# Editing a nanobody against a DUF4911 protein

The starting design is a nanobody with no reliably modelled position on its target, a DUF4911 domain-containing protein from an unclassified Erysipelothrix. All structures and binding effects here are computed predictions, not experimental findings.

Target sequence: MILVSSPLKRDFIVELIDGYEIDGFTFKHEKSEGMKLFFSTNKPEELDKAIRHVKDRIKGSDLGRTLFFQVVAA

Starting nanobody: QVQLQESGGGLEQPGGSLRLSCATSGVLSSLNLVGWYRQAPGKQRELVATFTSAGFTDYADFVEGRFTISRDNAKNTVYLQMNGLRPEDTAVYYCHAVKFDPRTLELVEYWGQGTQVTVSS

A model of the two together, with the target as the first chain:
Amino acid sequence: MILVSSPLKRDFIVELIDGYEIDGFTFKHEKSEGMKLFFSTNKPEELDKAIRHVKDRIKGSDLGRTLFFQVVAA
Amino acid sequence: QVQLQESGGGLEQPGGSLRLSCATSGVLSSLNLVGWYRQAPGKQRELVATFTSAGFTDYADFVEGRFTISRDNAKNTVYLQMNGLRPEDTAVYYCHAVKFDPRTLELVEYWGQGTQVTVSS
Repeated sequence: MILVSSPLKRDFIVELIDGYEIDGFTFKHEKSEGMKLFFSTNKPEELDKAIRHVKDRIKGSDLGRTLFFQVVAA
Repeated sequence: QVQLQESGGGLEQPGGSLRLSCATSGVLSSLNLVGWYRQAPGKQRELVATFTSAGFTDYADFVEGRFTISRDNAKNTVYLQMNGLRPEDTAVYYCHAVKFDPRTLELVEYWGQGTQVTVSS
């Protein structure tokens, strides 16, 4: 499980990550709890790479490059 | 642990101005995000303005250029300059901060007690 914590723009982050595909990884939004957004991946055994893909996806967006957020394993 | 204390609220006429202040108990520049939220009776708390330690700012659409967030790091204080006040700006305004805790790897939120802003009709 991948945990994205963001004080702001959580709907934007969900839209950006849910259903995203890269290098054979896919991601699904599972739930939200306050600032916390939980995503699953099809490759849980490569969780470190999955986390990097999520970080890169957010930081690569125009809005996301201005956000403070964290991405960690849950 | 961060303590936040707001001041500067009060009663104002439409078109008037107020300056809200938020004193922080620690080093302001060490906070990852600071800002202001508001809550009117019967409504959800909503973002007004924030900025990050990197200097990016964000304003809610309803601000329409009327409010300005700023900070004075030497005084560990965040400000909200509110101009062109309208009756719909009537709410309790809360100072808000977020800090990353490297021990728990979690974001921790801090809230002030709030200051009332009332704009007469």

Residues are numbered sequentially along each chain, not by an antibody scheme. Each round edits the working design, the best nanobody so far, within its binding loops CDR1, CDR2 and CDR3.

## 1. What do N32W and V98T do?

Together they are predicted to weaken binding. A small amide in CDR1 becomes a bulky indole, and a CDR3 valine trades a methyl for a hydroxyl. Neither version has a dependable placement, so contacts cannot explain the loss. The start remains the working design.

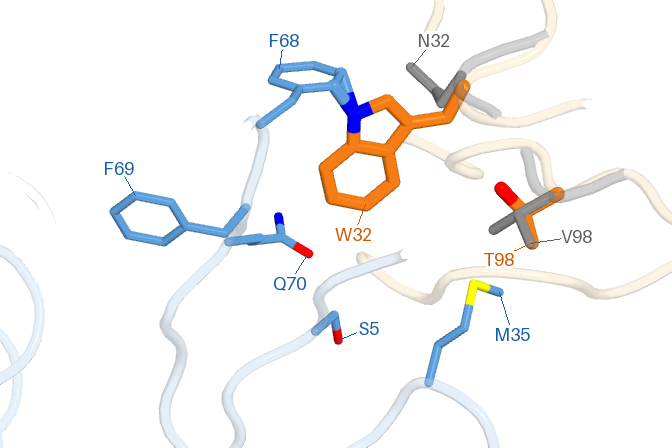
N32W and V98T near target M35, F68 and Q70, with the old binder laid onto the new pose, old side chains gray, new ones orange and target residues blue. The close-ups each come from a single predicted structure, whose polar contacts are dashed; some don't hold up in repeat predictions, and the text doesn't count them.

## 2. How do E106D and E109R fare?

They underperform in silico and are dropped. One acidic CDR3 side chain is shortened and another becomes positive, but the binder's position is too uncertain to say what those charges face.

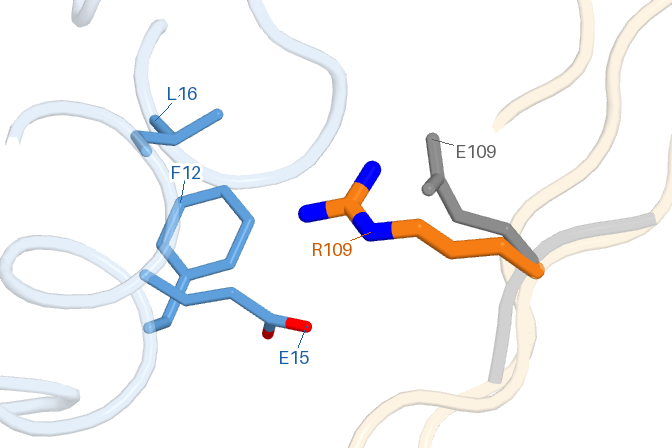
E109R near target F12, E15 and L16, with the old binder overlaid on the new pose.

## 3. What comes of N32H and T50R?

The prediction is weaker binding, so neither is kept. Histidine brings a ring to CDR1, and arginine a long, positive side chain to CDR2. There is no trustworthy interface to show which is responsible.

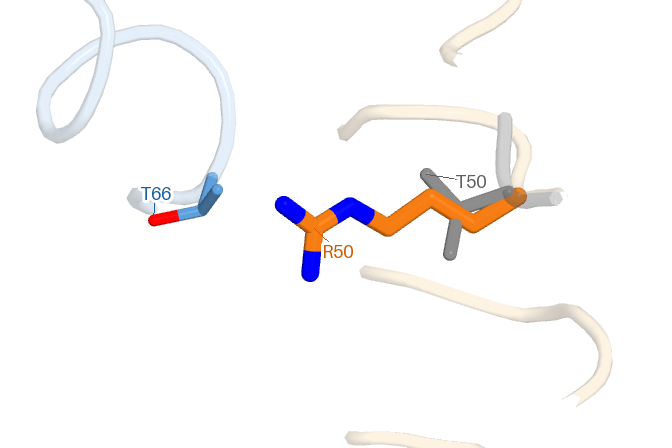
T50R near target T66, with the old binder overlaid on the new pose.

## 4. What happens with F100T and L107K?

This pair underperforms the working design in silico and is set aside. Both edits replace hydrophobic CDR3 side chains with polar ones. Losing greasy surface may matter, though without a settled pose that is a guess.

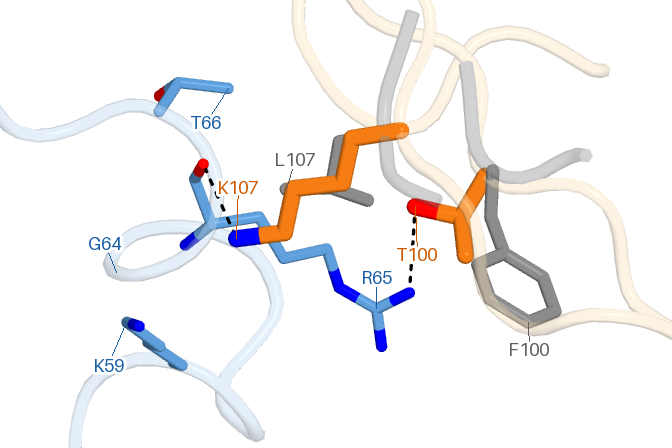
L107K and F100T near target K59, R65 and T66, with the old binder overlaid on the new pose.

## 5. What about F56V with E109W?

Binding is expected to weaken, and the edits are discarded. CDR2 loses an aromatic ring while CDR3 gains one in place of an acid. The docking stays uncertain, and the effects cannot be separated.

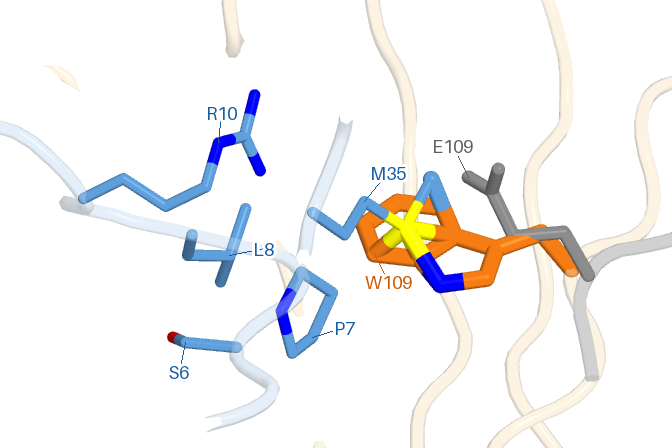
E109W with target P7, L8 and M35.

## 6. How do T52I and L105F compare?

They leave predicted binding about level, so the working design stays. Isoleucine removes a hydroxyl from CDR2 and phenylalanine enlarges a CDR3 side chain, yet the nanobody still finds no clear seat.

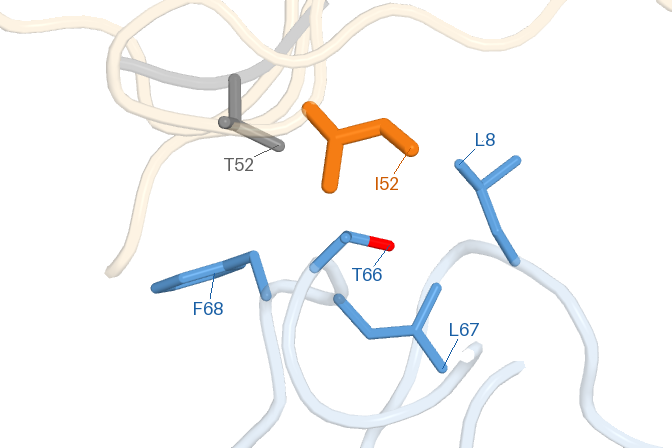
T52I with target L8, T66, L67 and F68.

## 7. What if T52I comes with L107Q?

This combination is predicted to weaken binding and is not kept. It offers no reliable contacts to read. Since T52I also appears in the level result of round 6, suspicion falls on the polar glutamine replacing leucine in CDR3.

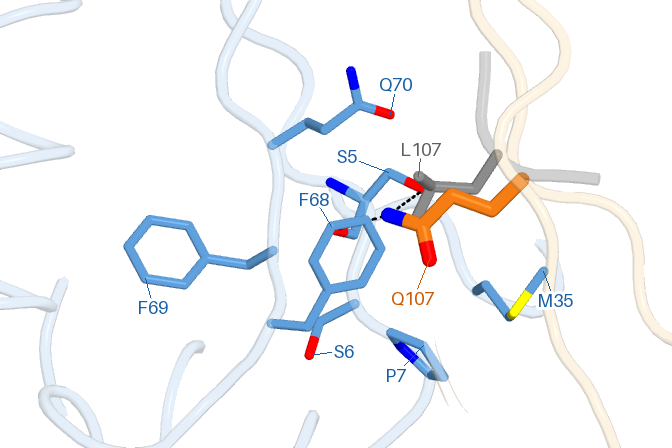
L107Q with target S5, P7, M35 and F68.

## 8. What do L107F and E109I do?

They underperform in silico and are dropped. CDR3 gains a ring and swaps an acid for a branched hydrocarbon, with the pose still unresolved. Simply making this loop greasier does not appear to be enough.

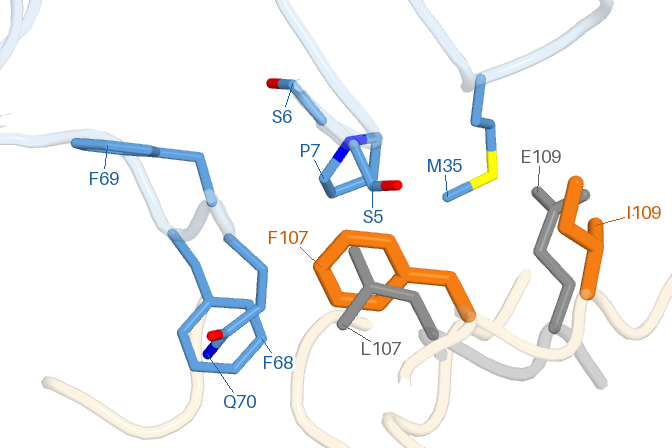
L107F and E109I with target P7, M35 and F68.

## 9. How do N32D and L107A fare?

Modelled binding weakens, leaving the start in place. CDR1 gains a negative charge while a CDR3 leucine is cut back to a methyl group. With no firm placement, this round alone cannot assign the cost.

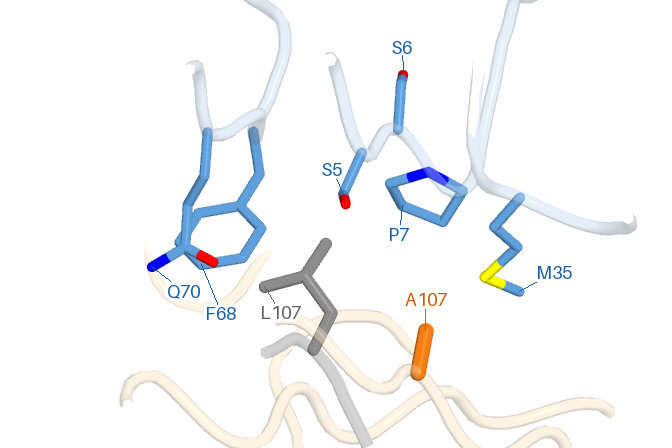
L107A with target S5, P7, M35 and F68.

## 10. What comes of T52I with D58Q?

The pair performs about the same in silico and is not adopted. These CDR2 edits do come with a readable pose: binder I52 rests against target L8, and binder Q58 grazes target L8 and K9. A better-defined position need not mean stronger predicted binding.

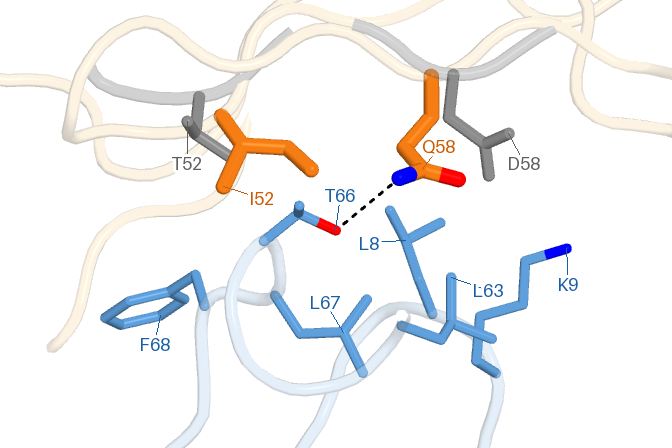
T52I and D58Q with target L8, K9 and T66.

## 11. What does N32D do alone?

It is predicted to strengthen binding and enters the working design. Where the start has no dependable placement, binder D32 in CDR1 now lies against target F68. Aspartate is close to asparagine in size, and this contact does not explain why its charge would help.

The result also clarifies round 9, whose design differs only by L107A. Trimming that leucine more than cancels the predicted gain.

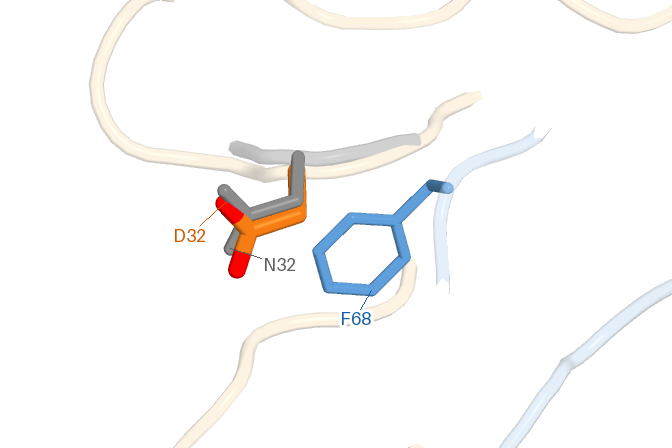
N32D beside target F68.

## 12. What happens with F56T?

Predicted binding weakens sharply, and phenylalanine stays. Binder F56 in CDR2 leans on target T66, whereas with threonine the nanobody no longer has a reliable pose. The broad ring probably supplies a packing surface that a small, polar side chain cannot.

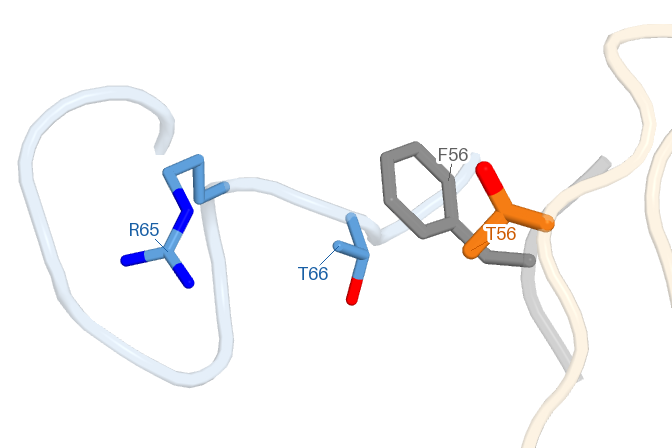
F56T beside target R65 and T66.

## 13. What about F56V with F100Y?

The pair underperforms in silico and is discarded. Beforehand, binder F56 meets target T66 and binder F100 in CDR3 meets target Q70; afterwards, the placement is uncertain. Given round 12, losing the ring at 56 is a plausible cause, although tyrosine's added hydroxyl may contribute.

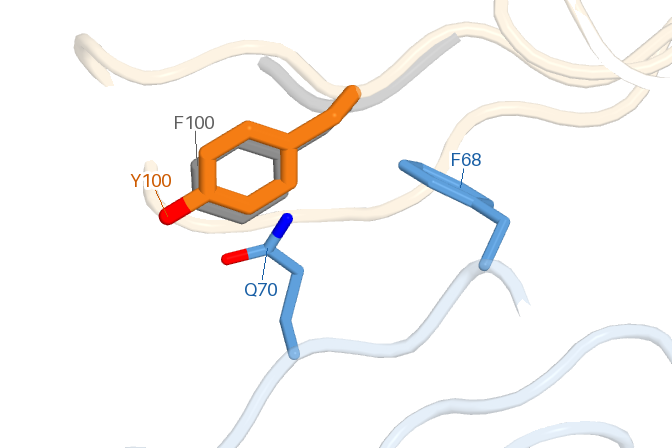
F100Y beside target F68 and Q70.

## 14. How do D58L and F100W compare?

They outperform the working design in silico, and both are carried forward. In CDR2, binder D58 gives up a salt bridge to target K9 for a leucine that only brushes target L8. In CDR3, tryptophan keeps phenylalanine's contact with target Q70, using a broader ring.

Elsewhere, binder T52 gains a hydrogen bond to the backbone of target T66, and binder T50 loses its contact with target L8. The larger ring or the new bond may outweigh the losses, but neither edit can be credited alone.

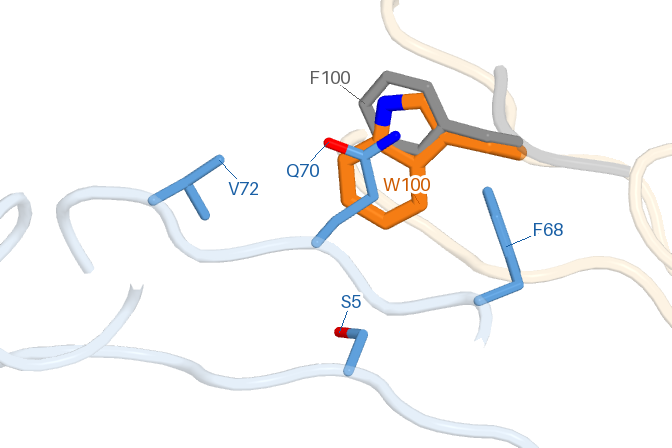
F100W with target S5, F68, Q70 and V72.

## 15. What do F56L and L105I do?

They are predicted to weaken binding and are left behind. Binder F56 now lies against target R65 and T66, and leucine retains only the latter. In CDR3, binder L105 skims target K36, while isoleucine skims target L3, K36 and V72. Such glancing contacts seem a poor exchange for the ring, though either edit could carry a cost.

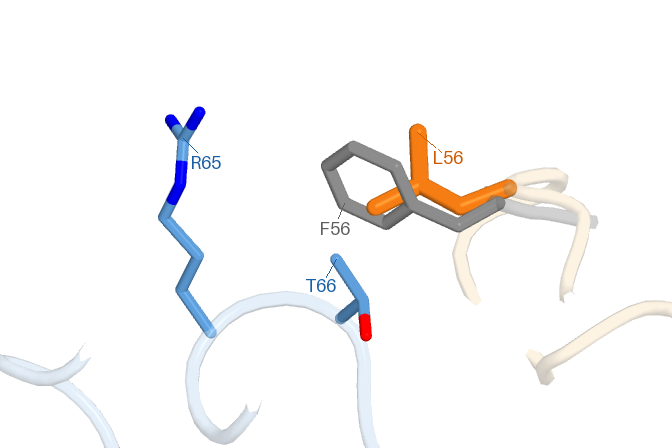
F56L beside target R65 and T66.

## 16. What comes of L33M and A54Q?

Binding is expected to strengthen, and both join the working design. In CDR1, methionine keeps leucine's contacts with target P7 and L8 and also reaches target F68. In CDR2, binder A54 has no consistent partner, while glutamine lightly meets target R65, T66 and L67. Longer, flexible side chains may fit better at either site.

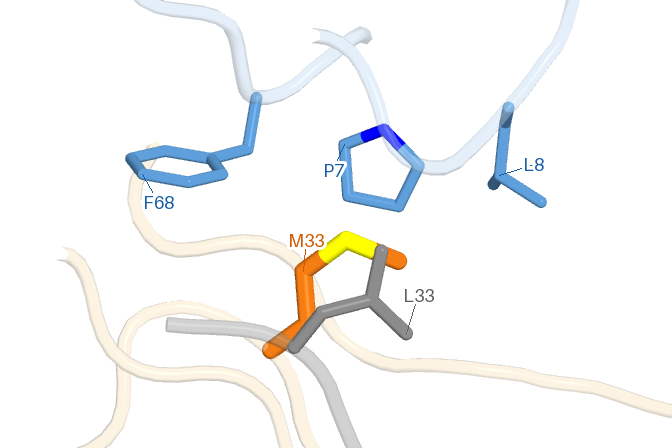
L33M with target P7, L8 and F68.

## 17. How do M33L and L107F fare?

They underperform by a wide margin in silico and are dropped. Back as leucine, binder residue 33 holds target P7 and L8 but loses target F68. Binder L107 nestles among target S5, S6, P7, M35 and F68, and phenylalanine keeps all but S6. A rigid ring may fit this spot poorly, in line with round 8, but the reversal at 33 may share the blame.

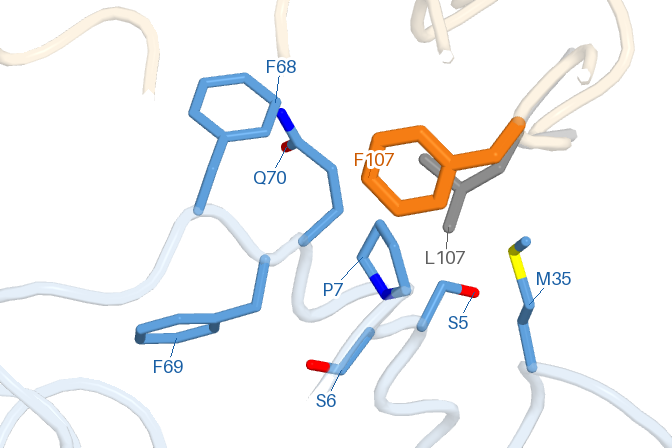
L107F among target S5, S6, P7, M35 and F68.

## 18. What happens with M33Q?

Predicted binding is essentially unchanged, and methionine stays. Glutamine still lies against target P7 and L8 but loses target F68, so that contact seems dispensable at this position. The two side chains share a long, flexible shape, which may count for more here than hydrophobicity.

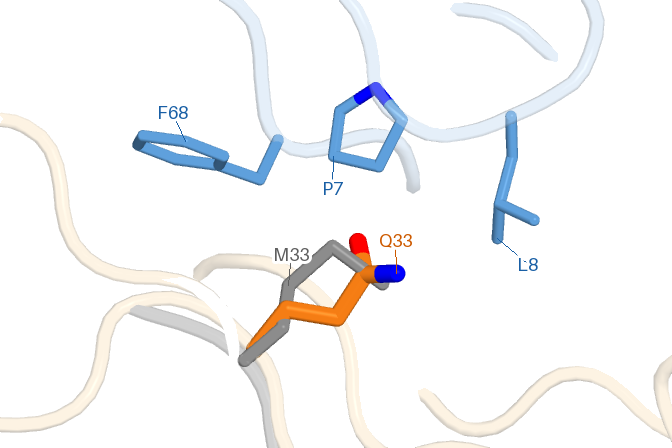
M33Q with target P7, L8 and F68.

## 19. What about D32N with L58H?

The pair is predicted to strengthen binding and is adopted. Binder residue 32 rests on target F68 in either form. Binder L58 only grazes target L8, T66 and L67, whereas histidine packs against L8 and T66 and hydrogen-bonds to both the backbone and side chain of T66.

Binder T52 loses its own bond to that backbone and settles against target F68, while binder framework residue L47 loses contact with target L8. Histidine's ability to pack and hydrogen-bond at once is a likely source of the gain, though it is not tested alone.

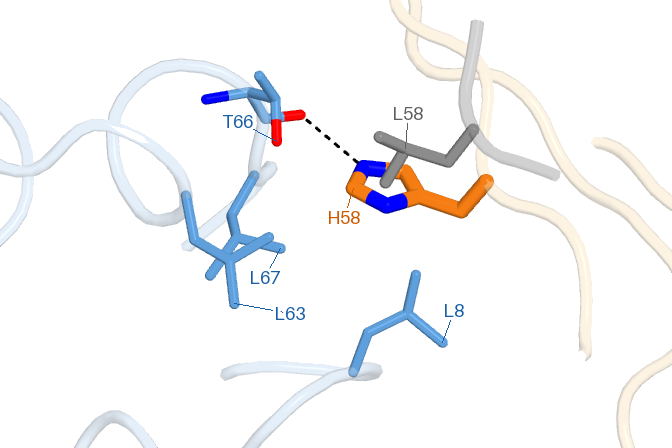
L58H with target L8, L63, T66 and L67.

## Which design comes out on top?

The design from round 19 far outperforms the start in silico and has a confidently predicted interface. It carries L33M, A54Q, D58H and F100W, with position 32 back to asparagine.

Final nanobody: QVQLQESGGGLEQPGGSLRLSCATSGVLSSLNMVGWYRQAPGKQRELVATFTSQGFTHYADFVEGRFTISRDNAKNTVYLQMNGLRPEDTAVYYCHAVKWDPRTLELVEYWGQGTQVTVSS

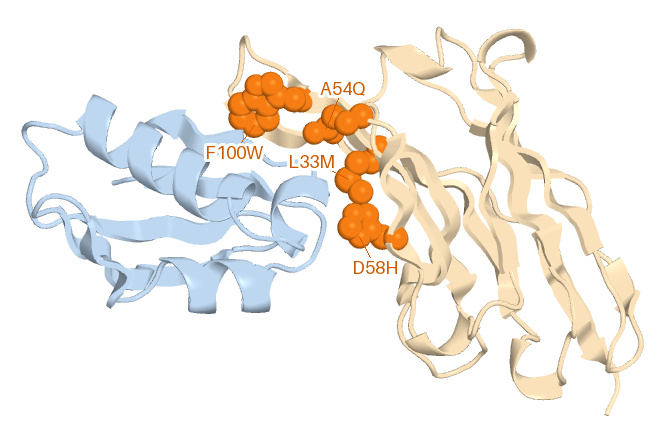
The final complex, with the target pale blue, the binder pale orange and side chains that differ from the start as orange spheres.

## What does this target want from a binder?

The predictions favor close packing around target P7, L8, M35 and F68, all in loops, together with hydrogen bonds to target T66 in a helix.

In the binder's CDR3, they favor leucine at 107, set among target S5, S6, P7, M35 and F68. A large aromatic appears to suit position 100, where tryptophan covers target strand residues Q70 and V72. Binder V98 meets target P7, binder E109 lies against target M35, and binder E106 forms a salt bridge with target K36, though none of these is tested alone.

In CDR2, the predictions favor phenylalanine at 56 and a polar ring, histidine, at 58, both against target T66. Binder T52 adds packing on target F68. In CDR1, a flexible methionine or glutamine at 33 suits target P7 and L8. A compact asparagine or aspartate at 32 sits against target F68, and the best design does without the charge.

The clearest changes to avoid are shrinking binder F56 to threonine and trimming binder L107 to alanine. Every other replacement tried at those positions also underperforms in silico, although always alongside a second edit, so the predictions favor keeping both.